A nanobody on the helices of a NifU-type domain

At the centre of this site is a glutamate, a negatively charged side chain on a helix whose neighbours are mostly small and greasy. In the starting model, a nanobody reaches it from all three of its binding loops, with two positive side chains, a serine and several greasy groups. The target is the NifU N-terminal domain-containing protein from Chloroflexota; proteins of the NifU family are best known for helping to assemble iron-sulfur clusters. The structures and binding outcomes here are all computed, and none has been measured.

Target sequence: MQQTPNPNAMKFTLPGRIFPKPLSFASGDAAAAHPLAAAIFALGGVYNVFMVQDFVTVNKLPDVDWDALTAPVQACIEEYLSAIR

Starting nanobody: EVQLQASGGGLVQAGGSLRLSCAASGSFIRILSMAWYRQSPGKERELVAKSVFGLTTYADSVKGRFTISNDAAKNTVDLQMNSLKPEDTAVYYCNARVLVLRGGKIIPDDVWGQGTQVTVSS

Residues are numbered straight along each chain, not by an antibody scheme. The central glutamate is the target's E79. Around it lie the target's A75, C76, Y80, S82 and A83, with P35, A39 and A42 to one side and D67, A71 and P72 to another. On the nanobody, CDR1 supplies L32 and S33, CDR2 supplies K50, V52, F53 and L55, and CDR3 supplies R97, L99, I106 and P108. K50 and R97 both form salt bridges with E79, and S33 hydrogen-bonds to it. Each step below tries one edit on the template, which is the best design so far.

The first step is L55I, in CDR2, and it comes out behind in the prediction. The template's L55 rests against the target's Y80 and A83, while I55 keeps only A83. K50 also loses its packing on the target's S82. Leucine and isoleucine are equally greasy and equal in size, so polarity cannot be the cause, and the contacts alone do not settle the matter. The template keeps L55.

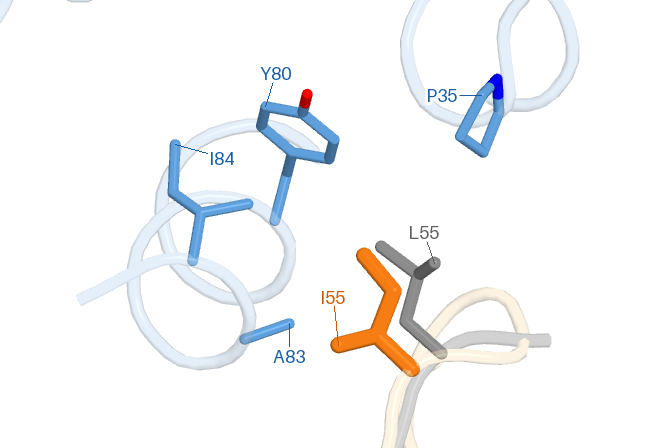
The L55I edit, with the old side chain in gray, the new one in orange and the target's P35, Y80, A83 and I84 in blue. Only one of the repeated predictions is pictured each time, with dashes for its possible hydrogen bonds; the text follows the consensus of the predictions, so the two can differ.

Next comes I106T, in CDR3, which comes out ahead in the prediction. I106 packs on the target's P72, and T106 still does. With the contact unchanged, the model gives no direct reason for the gain. One possibility is that a smaller, more polar side chain suits a spot that asks for little greasy surface. T106 joins the template and is present in every step from here on.

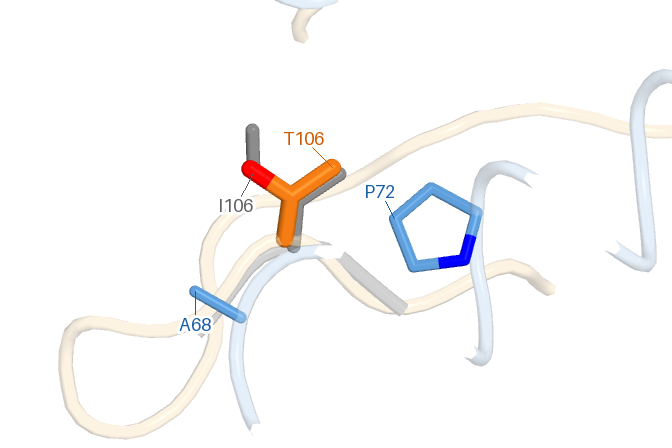
The I106T edit beside the target's A68 and P72.

R30L changes CDR1, and the prediction puts it behind. In the template, R30 packs on the target's A42. L30 only grazes A42, along with A39, L43 and C76. L32 gains a contact with C76, but R97 loses one with A75 and P108 loses one with A71. Leucine is shorter than arginine and has no charge, which probably leaves it less able to hold on here. R30 stays.

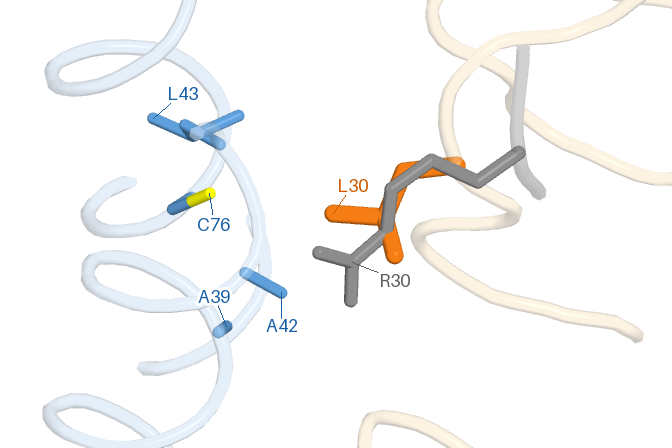
The R30L edit, with the target's A39, A42, L43 and C76.

R30V, at the same position, falls far behind in the prediction. V30 is shorter still and has only a glancing contact with the target's A42. L32 again picks up C76, but the losses spread: K50 no longer hydrogen-bonds to S82, F53 leaves C76 and R97 leaves A75. The result fits the same inference, that a short, uncharged side chain cannot stand in for arginine. The template is unchanged.

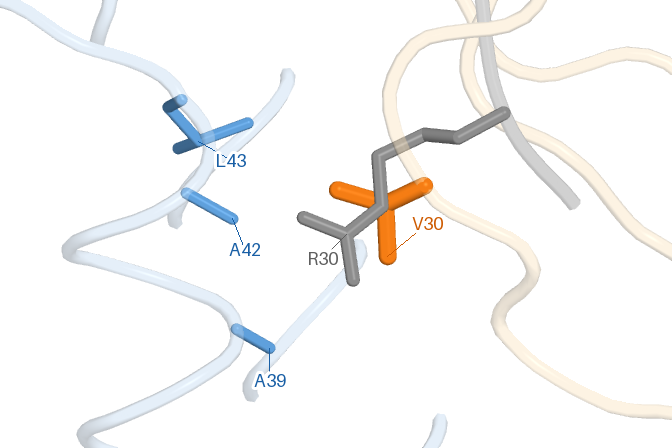
The R30V edit, with the target's A39, A42 and L43.

S33Q, also in CDR1, comes out far behind in the prediction. S33 is small and hydrogen-bonds to the target's E79. Glutamine could in principle form a hydrogen bond too, but the model cannot place Q33 with any confidence. Its greater size is the likely problem in a spot that serine fills neatly. S33 remains.

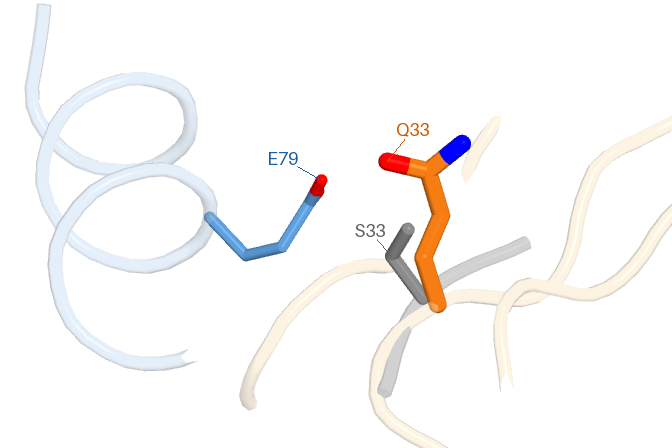
The S33Q edit, facing the target's E79.

L32M, one residue earlier in CDR1, is behind in the prediction. L32 packs on the target's A75 and E79; M32 keeps both and adds C76, and L55 gains P35. Against that, R97 loses A75 and P108 loses A71. Both side chains are greasy, and the edited residue touches more than before, so its own contacts do not explain the loss. The step is a reminder that a longer contact list is not always a better interface. L32 stays in the template.

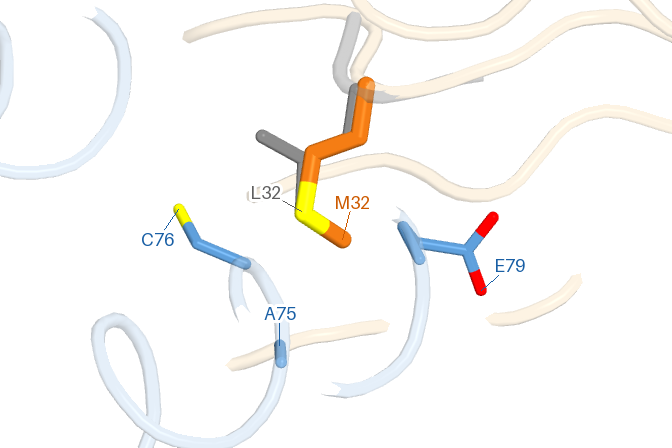
The L32M edit, with the target's A75, C76 and E79.

K105R moves to CDR3 and comes out level with the template. K105 has only a slight contact with the target's D67, whereas R105 packs on it and forms a salt bridge. A new pairing of opposite charges might be expected to help, yet the prediction shows no clear change. Perhaps what the bridge gives is offset by the water both charges must give up. The template keeps K105.

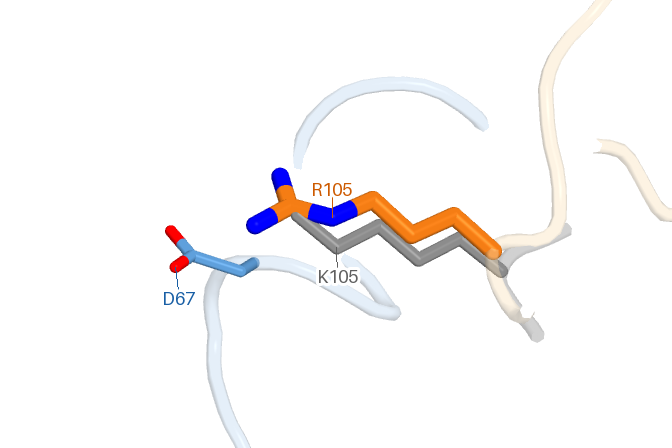
The K105R edit, next to the target's D67.

P108V, also in CDR3, lands far behind in the prediction. P108 packs on the target's A71 and A75, while V108 merely skims them, and R97 loses its contact with A75. Valine is greasy and close to proline in size, so the difference may lie in proline's rigid ring, which holds the backbone in a narrower range of shapes. P108 is kept.

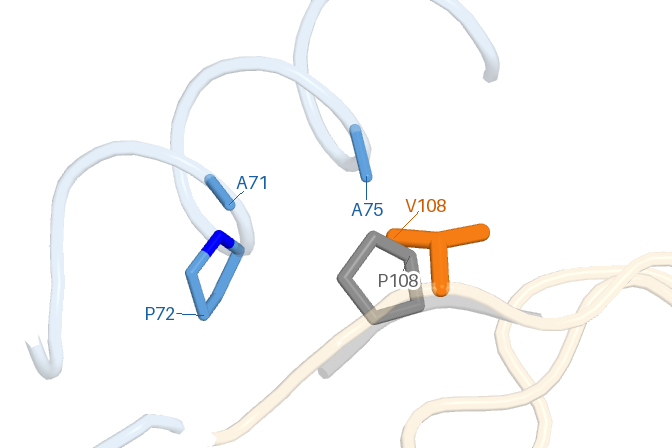
The P108V edit, with the target's A71, P72 and A75.

F53Y, in CDR2, draws level with the template in the prediction. F53 has the broadest set of contacts in the interface, touching the target's P35, A39, C76, E79 and Y80. Y53 keeps them all, and its side chain adds a hydrogen bond to the backbone of C76. The aromatic ring, common to both, probably does most of the work, with the added hydroxyl changing little overall. The template keeps F53.

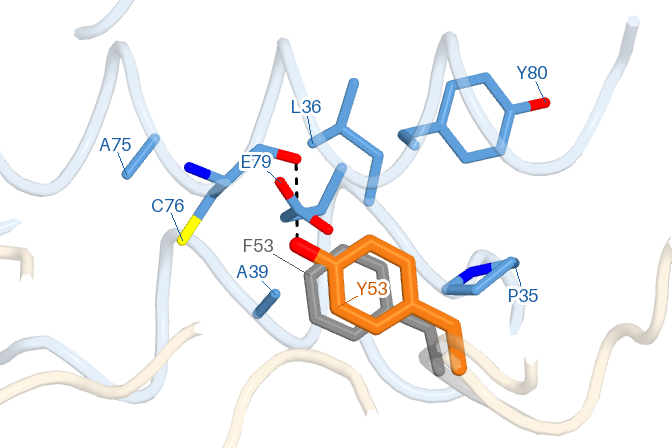
The F53Y edit, among the target's P35, L36, A39, A75, C76, E79 and Y80.

L55T returns to the position of the first step and comes out about even in the prediction. T55 keeps the target's A83 and loses Y80, just as I55 did, and F53 also lets go of C76. Since isoleucine came out behind with the same loss, the missing Y80 contact cannot by itself account for that earlier result. A smaller, more polar side chain is evidently tolerated here, without being an improvement. L55 stays.

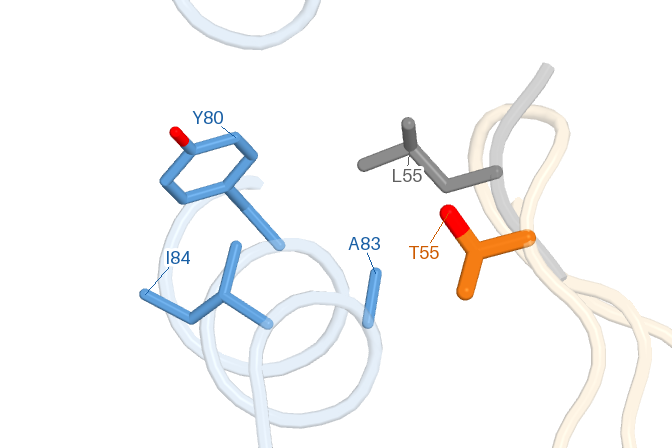
The L55T edit, with the target's Y80, A83 and I84.

L32N, back in CDR1, drops far behind in the prediction. N32 still packs on the target's E79 but loses A75. R30 gains A39, while L55 loses Y80 and R97 loses both its packing on A75 and its salt bridge with E78. Asparagine is polar and offers little greasy surface to an alanine, which probably makes it a poor replacement. The template holds on to L32.

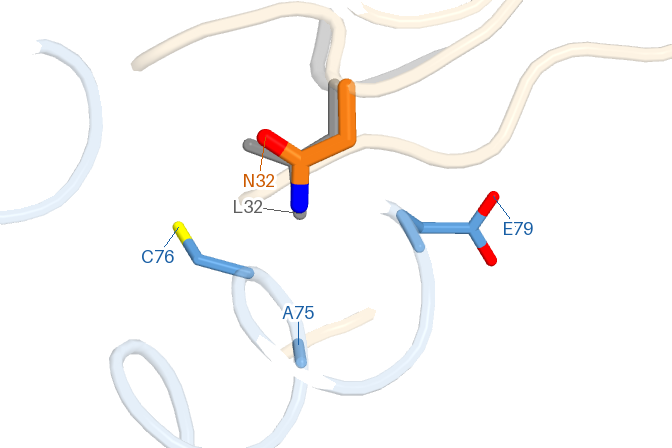
The L32N edit, with the target's A75, C76 and E79.

K50H, in CDR2, comes out far behind in the prediction. K50 forms a salt bridge with the target's E79 and hydrogen-bonds to S82. H50 does neither and only brushes the two residues, and R97 loses its packing on A75. Histidine is shorter than lysine and mostly uncharged at neutral pH, so it probably cannot answer the glutamate's negative charge in the same way. K50 stays.

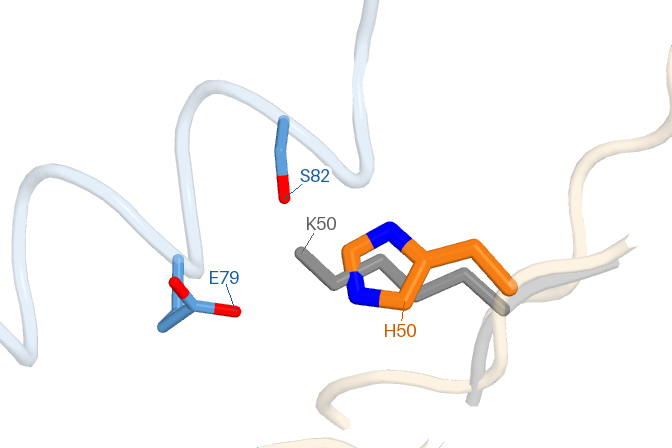
The K50H edit, with the target's E79 and S82.

L32H gives the CDR1 position an aromatic but polar side chain, and it too is far behind in the prediction. The model finds no dependable position for H32, so the contacts L32 makes with the target's A75 and E79 cannot be counted on. As with asparagine, the likely fault is polarity where a greasy side chain is wanted. The template does not change.

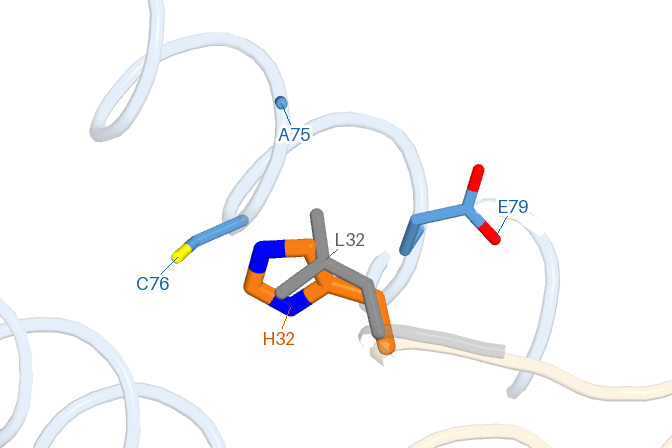
The L32H edit, with the target's A75, C76 and E79.

V52I, in CDR2, falls far behind in the prediction, though it adds only one carbon. I52 packs on the target's E79 and A83 exactly as V52 does, and the one listed loss is R97's contact with A75. The contacts do not account for so large a drop. Crowding by the extra carbon is a reasonable guess, but no more than that. V52 is retained.

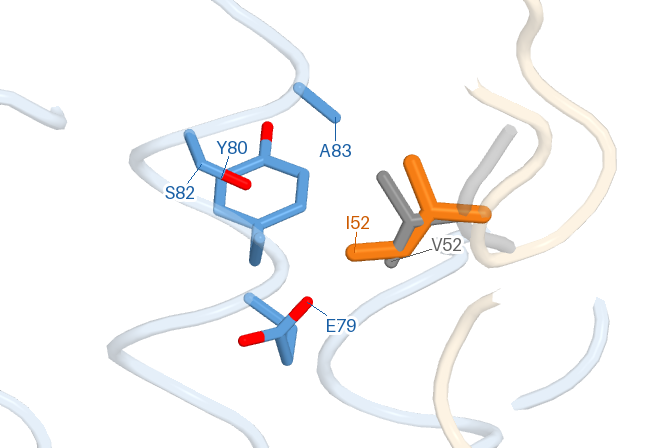
The V52I edit, with the target's E79, Y80, S82 and A83.

T57V, further along CDR2, comes out ahead in the prediction. T57 has only faint contact with the target's S82 and A83, whereas V57 packs on A83. Valine is about the size of threonine but swaps a polar group for a greasy one, which probably suits an alanine neighbour better. The template now carries V57 as well as T106.

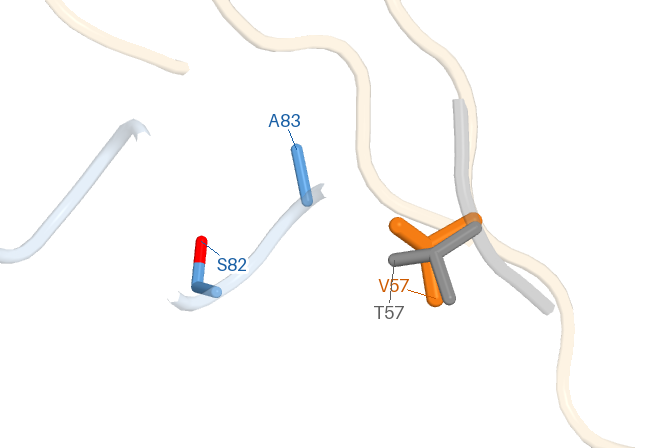
The T57V edit, beside the target's S82 and A83.

R30L is tried again on this newer template and is again behind in the prediction. Here R30 packs on the target's A42 and its side chain also hydrogen-bonds to the backbone of A42. L30 cannot make that bond, and it has just a light touch on L43. The repeat supports the earlier inference that leucine is a poor substitute for arginine. R30 stays.

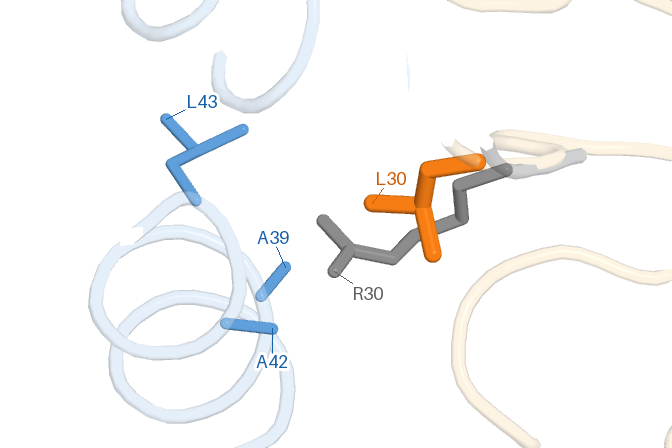
The R30L edit on the newer template, with the target's A39, A42 and L43.

I29V, next door in CDR1, is level with the template in the prediction. Neither I29 nor V29 has a steady contact with the target, and both are greasy, so a small trim has little to disturb. The template keeps I29.

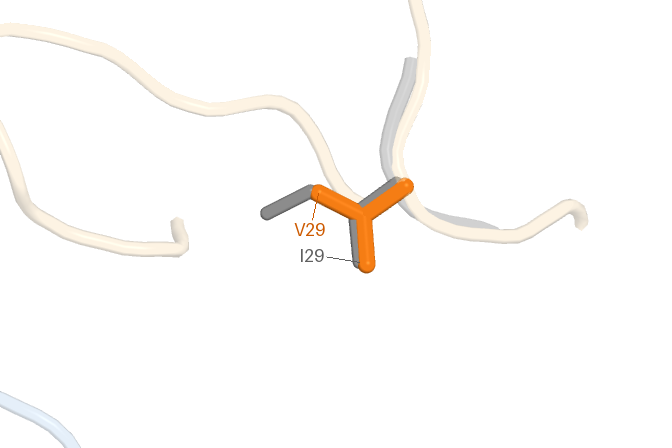
The I29V edit, with no target residue close enough to be drawn.

K105Y, in CDR3, also comes out level in the prediction. Y105 packs on the target's D67 and A68, where K105 only grazes D67, and K50 regains its packing on S82. As with arginine, more contact at this position brings no clear gain, which suggests that it matters little to the predicted binding. K105 stays.

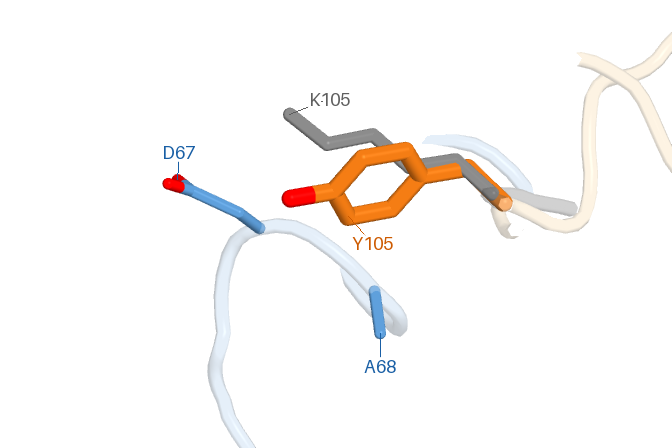
The K105Y edit, with the target's D67 and A68.

The best design is therefore the starting nanobody with I106T/T57V, and it comes out far ahead of the start in the prediction.

Final nanobody: EVQLQASGGGLVQAGGSLRLSCAASGSFIRILSMAWYRQSPGKERELVAKSVFGLTVYADSVKGRFTISNDAAKNTVDLQMNSLKPEDTAVYYCNARVLVLRGGKTIPDDVWGQGTQVTVSS

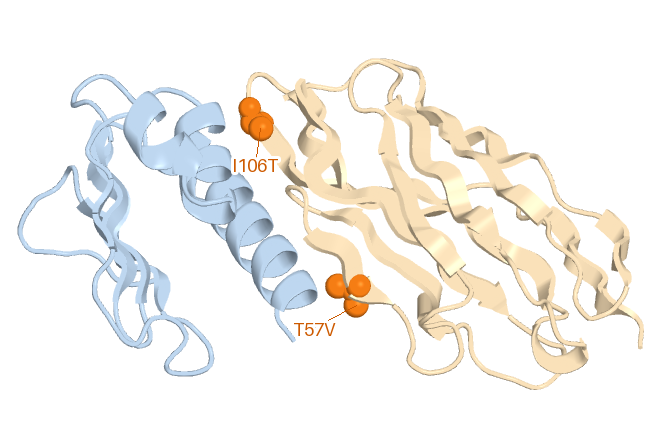
The whole final complex, with the target in pale blue, the nanobody in pale orange and the side chains that differ from the start, T106 and V57, as orange spheres.

What the predictions favor is a binder built around the target's E79. Position 50 should keep its lysine, since histidine loses the salt bridge, and position 33 should stay small and able to hydrogen-bond. R97 also pairs with E79 and E78, but it was never varied, so its importance is inferred from contacts alone. Around that charged centre, the target's alanines call for greasy side chains of the right shape. Position 32 favors leucine, with methionine behind it and the polar asparagine and histidine far behind. Position 52 favors valine over the larger isoleucine, position 57 favors valine over threonine, and position 108 favors proline. Position 53 wants an aromatic ring, with or without a hydroxyl. Position 30 favors a long arginine that can reach A42 over shorter, uncharged leucine or valine.

Other positions are more forgiving or harder to read. Position 55 accepts threonine as readily as leucine but not isoleucine, for reasons the contacts leave open. Position 106 does better with threonine than isoleucine, again without a clear cause, and positions 29 and 105 hardly respond to the edits tried. The things to avoid are polar groups at position 32, added bulk at positions 33 and 52, and the loss of positive charge opposite E79. Nor should contacts simply be counted: extra ones at positions 32, 53 and 105 brought no predicted gain.